# A minibinder against UPF0125 protein Metme_0597

The target was UPF0125 protein Metme_0597, from Gammaproteobacteria.

Target sequence: MANDVIAVEVAYATPQRQAIIAVTLPADSTAEQAIRASGILREFPEIDLSVQEIGIFGSACKRDKTIADGDRVEIYRPLVQDPMEARRNRVRK

Starting binder: GPSAYEIIVRMFRDVIDNPEFSKEELERVLDFMEDMFEKSDFSEGEKRRMNTYYDILLNRAKRLQ

All structures and outcomes here were predicted by a model, and none was measured.

## Helix 3 and the target's strands and loops

Round 1 made the change R49K in the starting design, the first incumbent. According to the model, it likely diminished binding, and it was dropped. Binder R49, on helix 3, had formed a salt bridge with target E53, hydrogen-bonded to the backbone of target G58, and rested against G58 and Y76. The lysine variant could not be placed reliably. Lysine kept the charge, so the position probably also relied on arginine's reach or its flat, hydrogen-bonding guanidinium group.

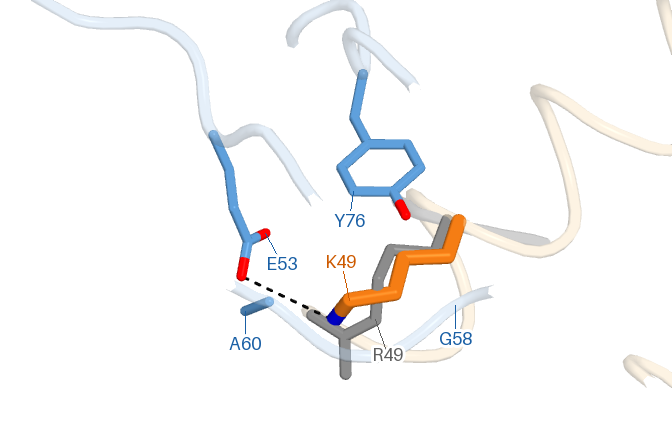
R49K, with the old side chain in gray, the new one in orange, and target E53, G58, A60 and Y76 in blue. Here and below, any dashes link polar atoms that lie close in one sampled model; the text goes by what most predictions agree on, which may be fewer bonds.

Round 2 tried I56V, farther along helix 3. So edited, the binder was expected to bind less strongly, and the incumbent stayed. Binder I56 had lain against target A13 and Q18, whereas the valine variant gave no trustworthy complex. Valine is one carbon smaller and may have left this nonpolar contact underfilled.

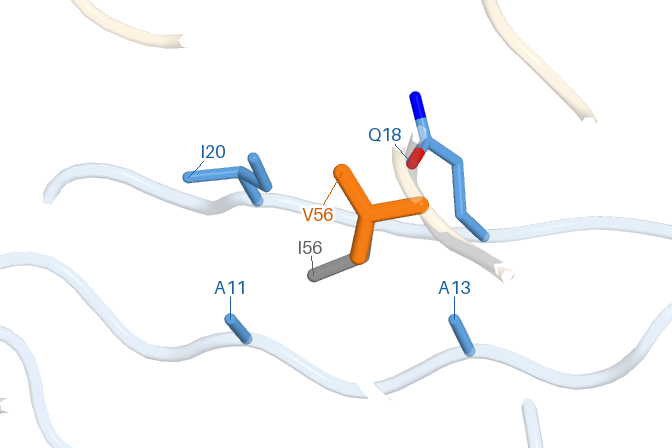
I56V beside target A11, A13, Q18 and I20.

In round 3, R48W made predicted binding weaker and was discarded. Binder R48, also on helix 3, had paired its charge with target E53 while lying along target Y76, R77 and L79. The model was unsure how the tryptophan variant would dock. One possible reason was that a broad, rigid ring fitted poorly where a flexible chain had been.

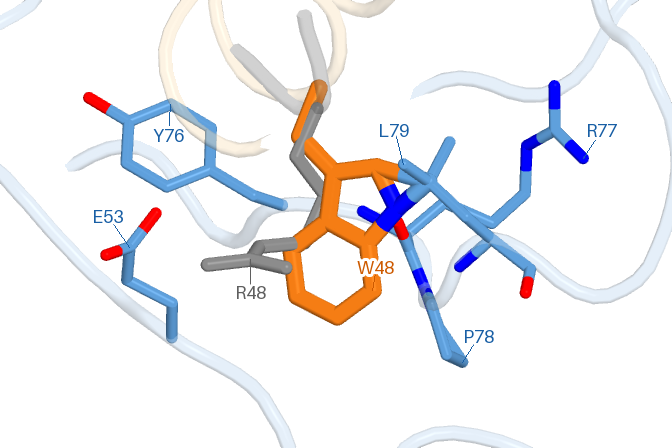
R48W with target E53 and the loop from Y76 to L79.

Round 4 put a smaller aromatic at the same position with R48F. Relative to the incumbent, it seemed to disfavor complex formation in the model, so arginine remained. Again no dependable structure emerged to show what replaced the arginine's contacts. Both results suggested that aromatic rings were awkward beside this target loop.

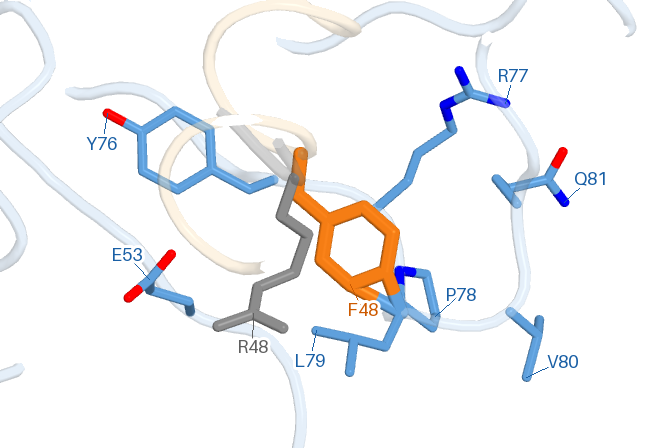
R48F with target E53 and the stretch from Y76 to Q81.

Round 5 introduced N51Q in the middle of helix 3. The change seemed to help predicted binding greatly, and the variant became the incumbent. Binder N51 had only grazed target L79, Q81 and P83. Glutamine hydrogen-bonded to the backbone of target R77 and P78 and settled against R77 and L79. Elsewhere, binder I56 gained contact with target I20, and binder L58 with target P15. The extra methylene apparently carried the amide far enough to reach the loop's main chain.

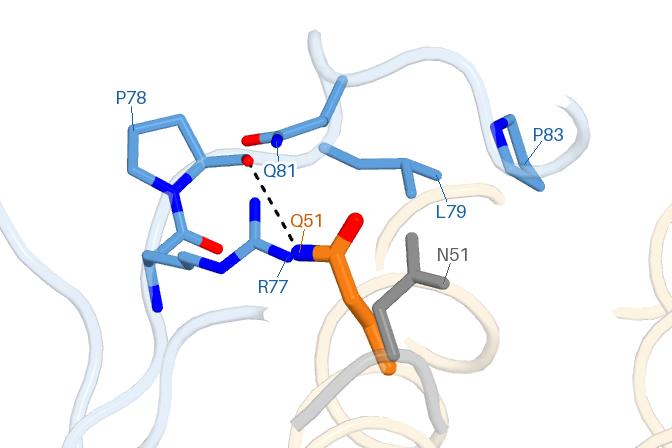
N51Q among target R77, P78, L79, Q81 and P83.

## Helix 2 and the packing face of helix 3

Round 6 tested E34D on helix 2. Going by the model, it likely reduced binding, and it was not kept. Binder E34 had leaned on target R87 and formed salt bridges with target R87 and R90. Aspartate touched target M84 and R87 and still paired with R90, but lost the bridge to R87. The shorter acid probably could not span the arginines on this target helix.

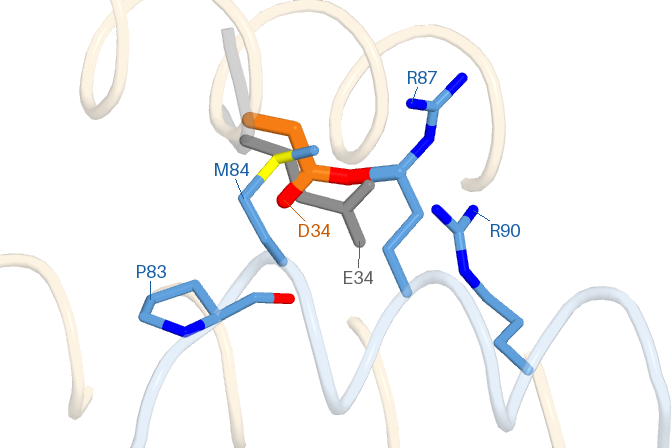
E34D facing target P83, M84, R87 and R90.

Round 7 returned to helix 3 with I56F. With this change the binder was predicted to bind more strongly, and it was carried forward. In the incumbent, binder I56 had rested on target I20. Phenylalanine kept that contact and spread across target A11, Y12, A13 and Q18. Binder Q51 also gained target P83 and binder Y54 gained target M84, while binder R48 lost its contact with target R77. Taken with the valine result, this suggested that the largely nonpolar strand surface rewarded fuller coverage.

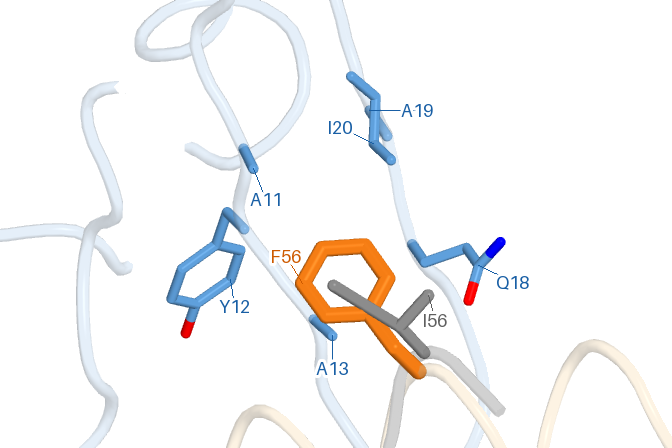
I56F over target A11, Y12, A13, Q18, A19 and I20.

In round 8, R49W made computed binding much weaker, and the incumbent stood. Binder R49 had been lodged against target E53, G58 and Y76, with its salt bridge and backbone hydrogen bond intact. The tryptophan variant had no convincing placement. An indole cannot pair charges with a glutamate, but since lysine had also fared worse, the site seemed to need arginine's shape and hydrogen bonding along with its charge.

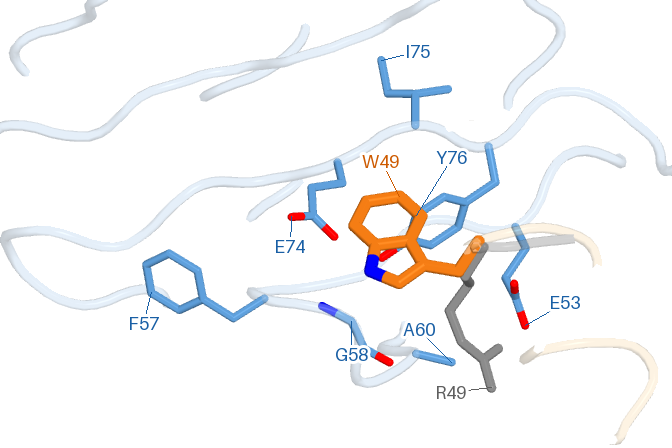
R49W laid onto the earlier design's pose, near target E53, F57, G58, E74 and Y76.

Round 9 made F37Y on helix 2. Compared with the incumbent, it appeared to favor the modelled complex, and it was adopted. Both rings sat against target P83 and M84, and no hydrogen bond to the target appeared for the new hydroxyl. Elsewhere, binder E27 lost a salt bridge with target R90. The contacts did not explain the gain.

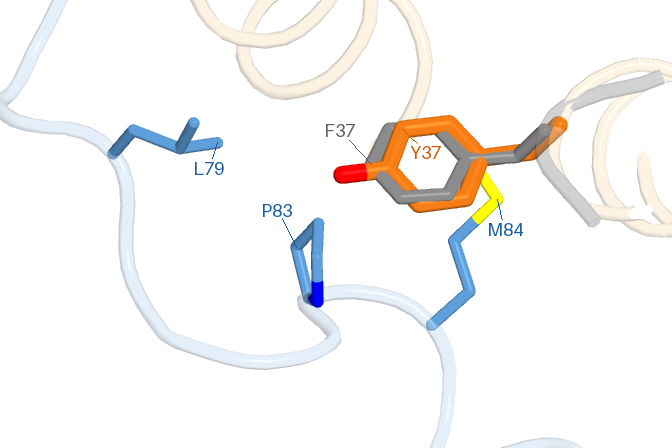
F37Y next to target L79, P83 and M84.

## Around target R72, E74 and R87

Round 10 tried I16L on helix 1. The change seemed to do little or nothing for predicted binding and was left out. Binder I16 had touched target I20, and leucine did the same while also reaching target R72. The two side chains share their size and nonpolar character, and the site was apparently indifferent to where they branched.

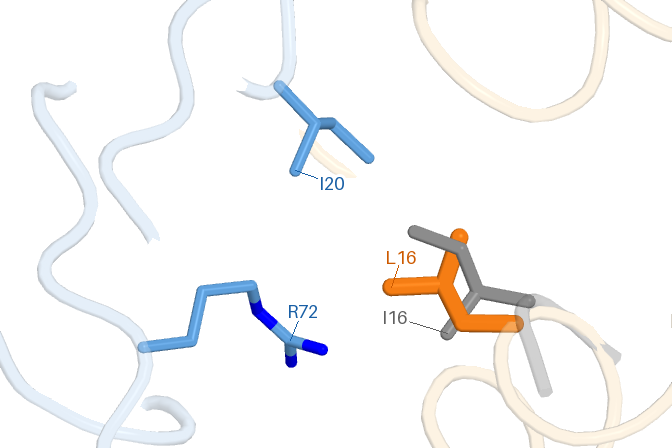
I16L alongside target I20 and R72.

Round 11 tested L58M, late in helix 3. By the model's account it likely had no real effect on binding, so leucine stayed. Methionine lay against target R87 as leucine had. Next to it, binder N59 gained a hydrogen bond to target Q18 and lost its packing against target R17. A more flexible nonpolar chain appeared to serve equally well.

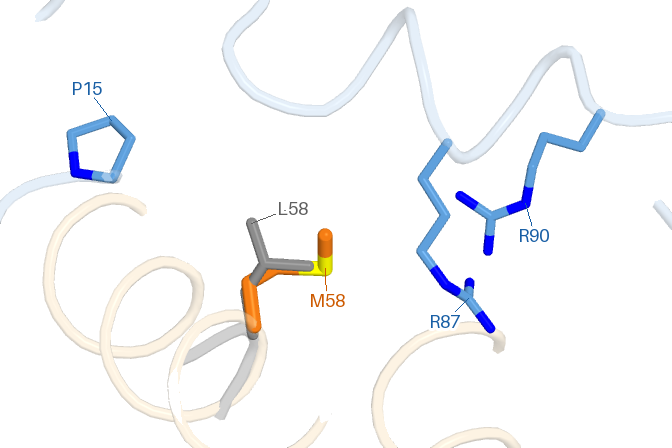
L58M with target P15, R87 and R90.

Round 12 introduced Y53R on helix 3. Edited this way, the binder was expected to bind far less strongly, and the change was rejected. Binder Y53 had hydrogen-bonded to the backbone of target G58 and to target E74, and had also pressed against E74. Arginine replaced all of this with a salt bridge to E74, and binder F12 lost contact with target R72. The new charge pair probably could not make up for a ring that both packed and held a hydroxyl in position.

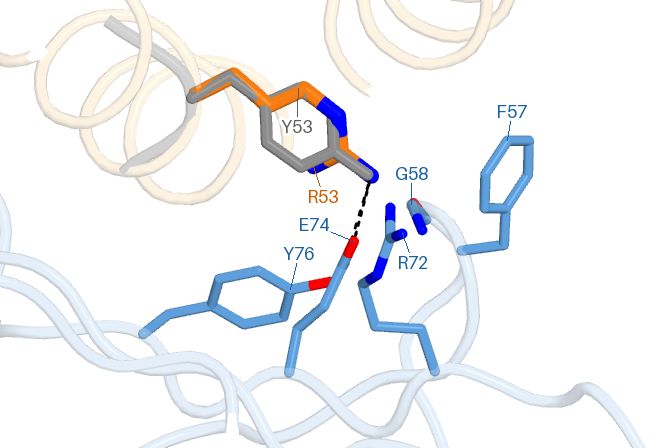
Y53R among target F57, G58, R72, E74 and Y76.

In round 13, E27D on helix 2 made predicted binding essentially no different and was not retained. Binder E27 had held target R87 through a salt bridge and a backbone hydrogen bond. Aspartate kept only the salt bridge. Unlike at binder position 34, an acid of either length seemed sufficient.

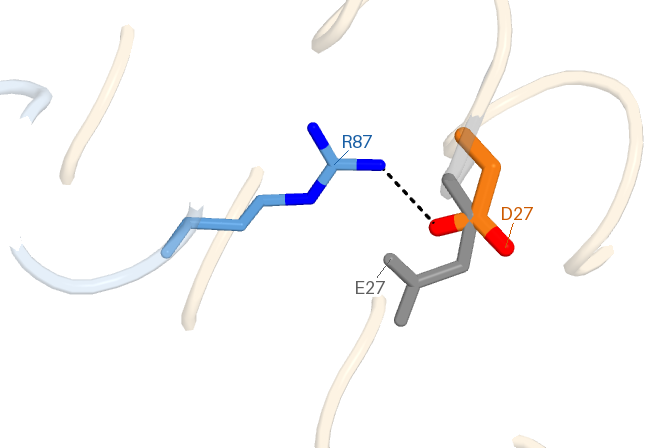
E27D opposite target R87.

Round 14 reversed a charge on helix 1 with R13D. Relative to the incumbent, it seemed to leave modelled complex formation about unaffected, and arginine stayed. Binder R13 had rested on target F57, whereas aspartate formed a salt bridge with target R72. The two interactions may have been of similar value, or neither may have mattered much.

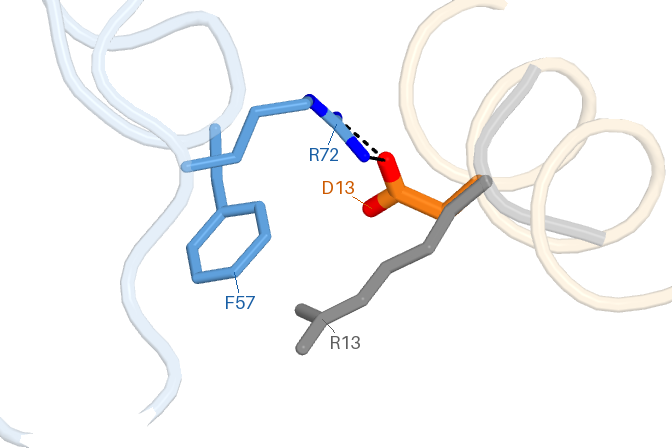
R13D near target F57 and R72.

Round 15 revisited helix 3 with L58F. In the prediction the change seemed to do next to nothing, and it was set aside. Binder L58 had touched target R87, and phenylalanine extended that contact to target A86 and R90. Binder E27 gained a salt bridge with target R90, but the positive charge of binder K23 also came close to that arginine. These effects may have cancelled, although the methionine result suggested that the position was simply tolerant of different nonpolar side chains.

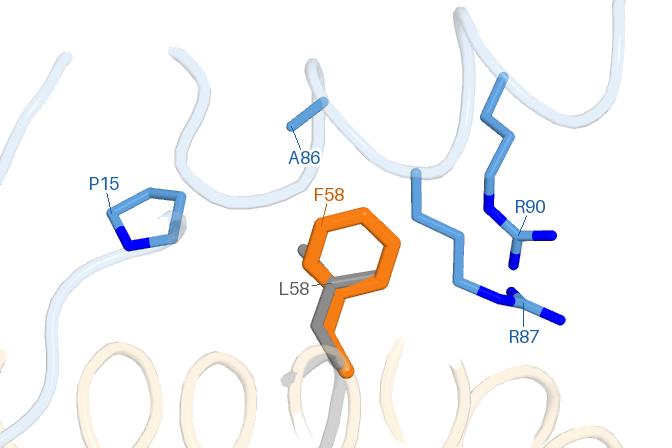
L58F beside target P15, A86, R87 and R90.

## The target loops around G58 and L79

Round 16 made R48L on helix 3. From what the model said, it likely left binding about the same, and the incumbent remained. Leucine kept the arginine's packing against target E53 and Y76 and added target P78 and L79, but gave up the salt bridge to E53. Binder R49 also stopped packing against target E53. In this design, then, a charge at binder position 48 seemed dispensable. That pointed to shape as the trouble with the aromatics, though they had been tested on the starting design.

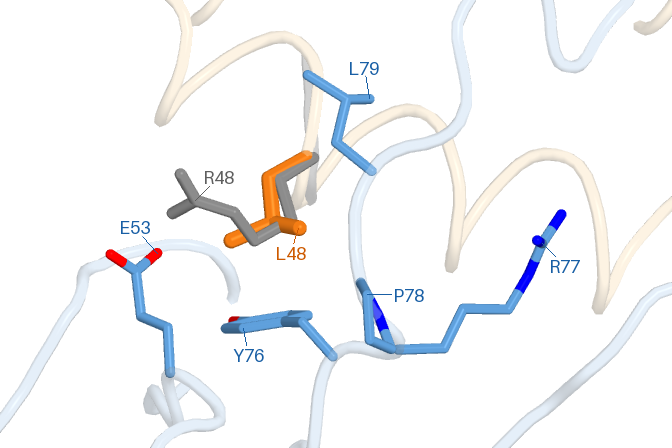
R48L against target E53, Y76, R77, P78 and L79.

Round 17 tried V9F on helix 1. Carrying this change, the binder was predicted to bind less strongly, so valine was kept. Binder V9 had only brushed target F57 and G58, and phenylalanine made fuller contact with both. Binder D17 gained a salt bridge with target R72, and binder L58 reached target P15. However, binder F12 lost target R72, and binder R48 and R49 no longer packed against target E53. The ring may have made room for itself by shifting the binder away from more useful contacts.

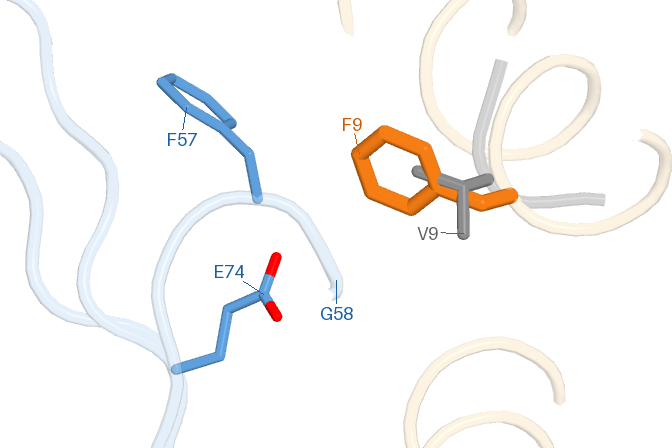
V9F facing target F57, G58 and E74.

In round 18, Q51K on helix 3 made predicted binding far weaker and was dropped. Binder Q51 had hydrogen-bonded to the backbone of target R77, P78 and V80 while nestling against target R77, L79 and P83. The model could not settle on a complex for the lysine variant. An amide both donates and accepts hydrogen bonds, whereas lysine's charged tip only donates. Together with the poorer showing of asparagine, this implied that the loop needed an amide at glutamine's length.

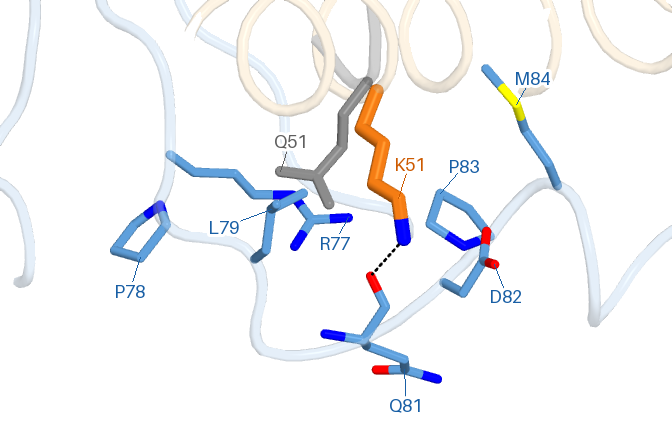
Q51K with target R77, P78, L79 and the stretch from Q81 to M84.

## The whole interface

The best design was the incumbent from round 9, carrying N51Q/I56F/F37Y. It was predicted to bind far better than the starting design, and its interface was modelled with confidence.

Final binder: GPSAYEIIVRMFRDVIDNPEFSKEELERVLDFMEDMYEKSDFSEGEKRRMQTYYDFLLNRAKRLQ

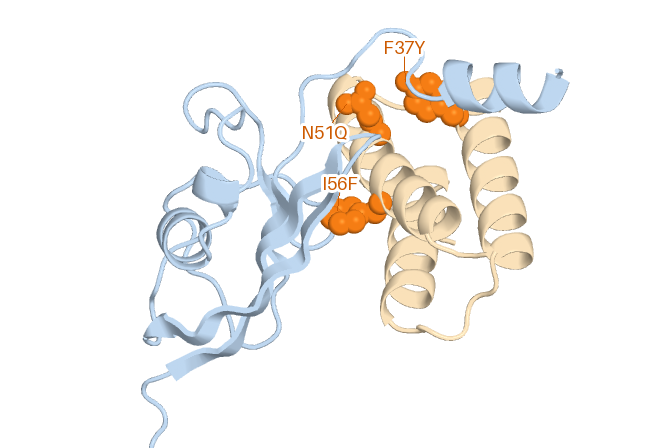
The whole final complex, with the target in pale blue, the binder in pale orange, and side chains that differ from the start as orange spheres.

The predictions favored a binder anchored by helix 3. They preferred glutamine at binder position 51 to engage the backbone of the target's R77 to V80 loop, and phenylalanine at 56 to cover the target strands around A13 and I20. They also favored keeping binder R49 against target E53 and G58, and binder Y53 between target G58 and E74. Binder D55, N59 and K62 made polar contacts nearby but were never varied.

On binder helix 2, the predictions preferred glutamate over aspartate at 34, facing target R87, and tyrosine over phenylalanine at 37, against target P83 and M84. They tolerated either acid at binder position 27, leucine at 16 or 48, aspartate at 13, and methionine or phenylalanine at 58.

The binder changes they disfavored were aromatic rings at 48, phenylalanine at 9, shorter side chains at 34 or 56, lysine or tryptophan at 49, and a positive charge in place of Q51 or Y53. Overall, they favored side chains with the length and shape to hydrogen-bond to the target's loop backbones or cover its nonpolar strand surface, while an added contact or salt bridge alone was often not enough.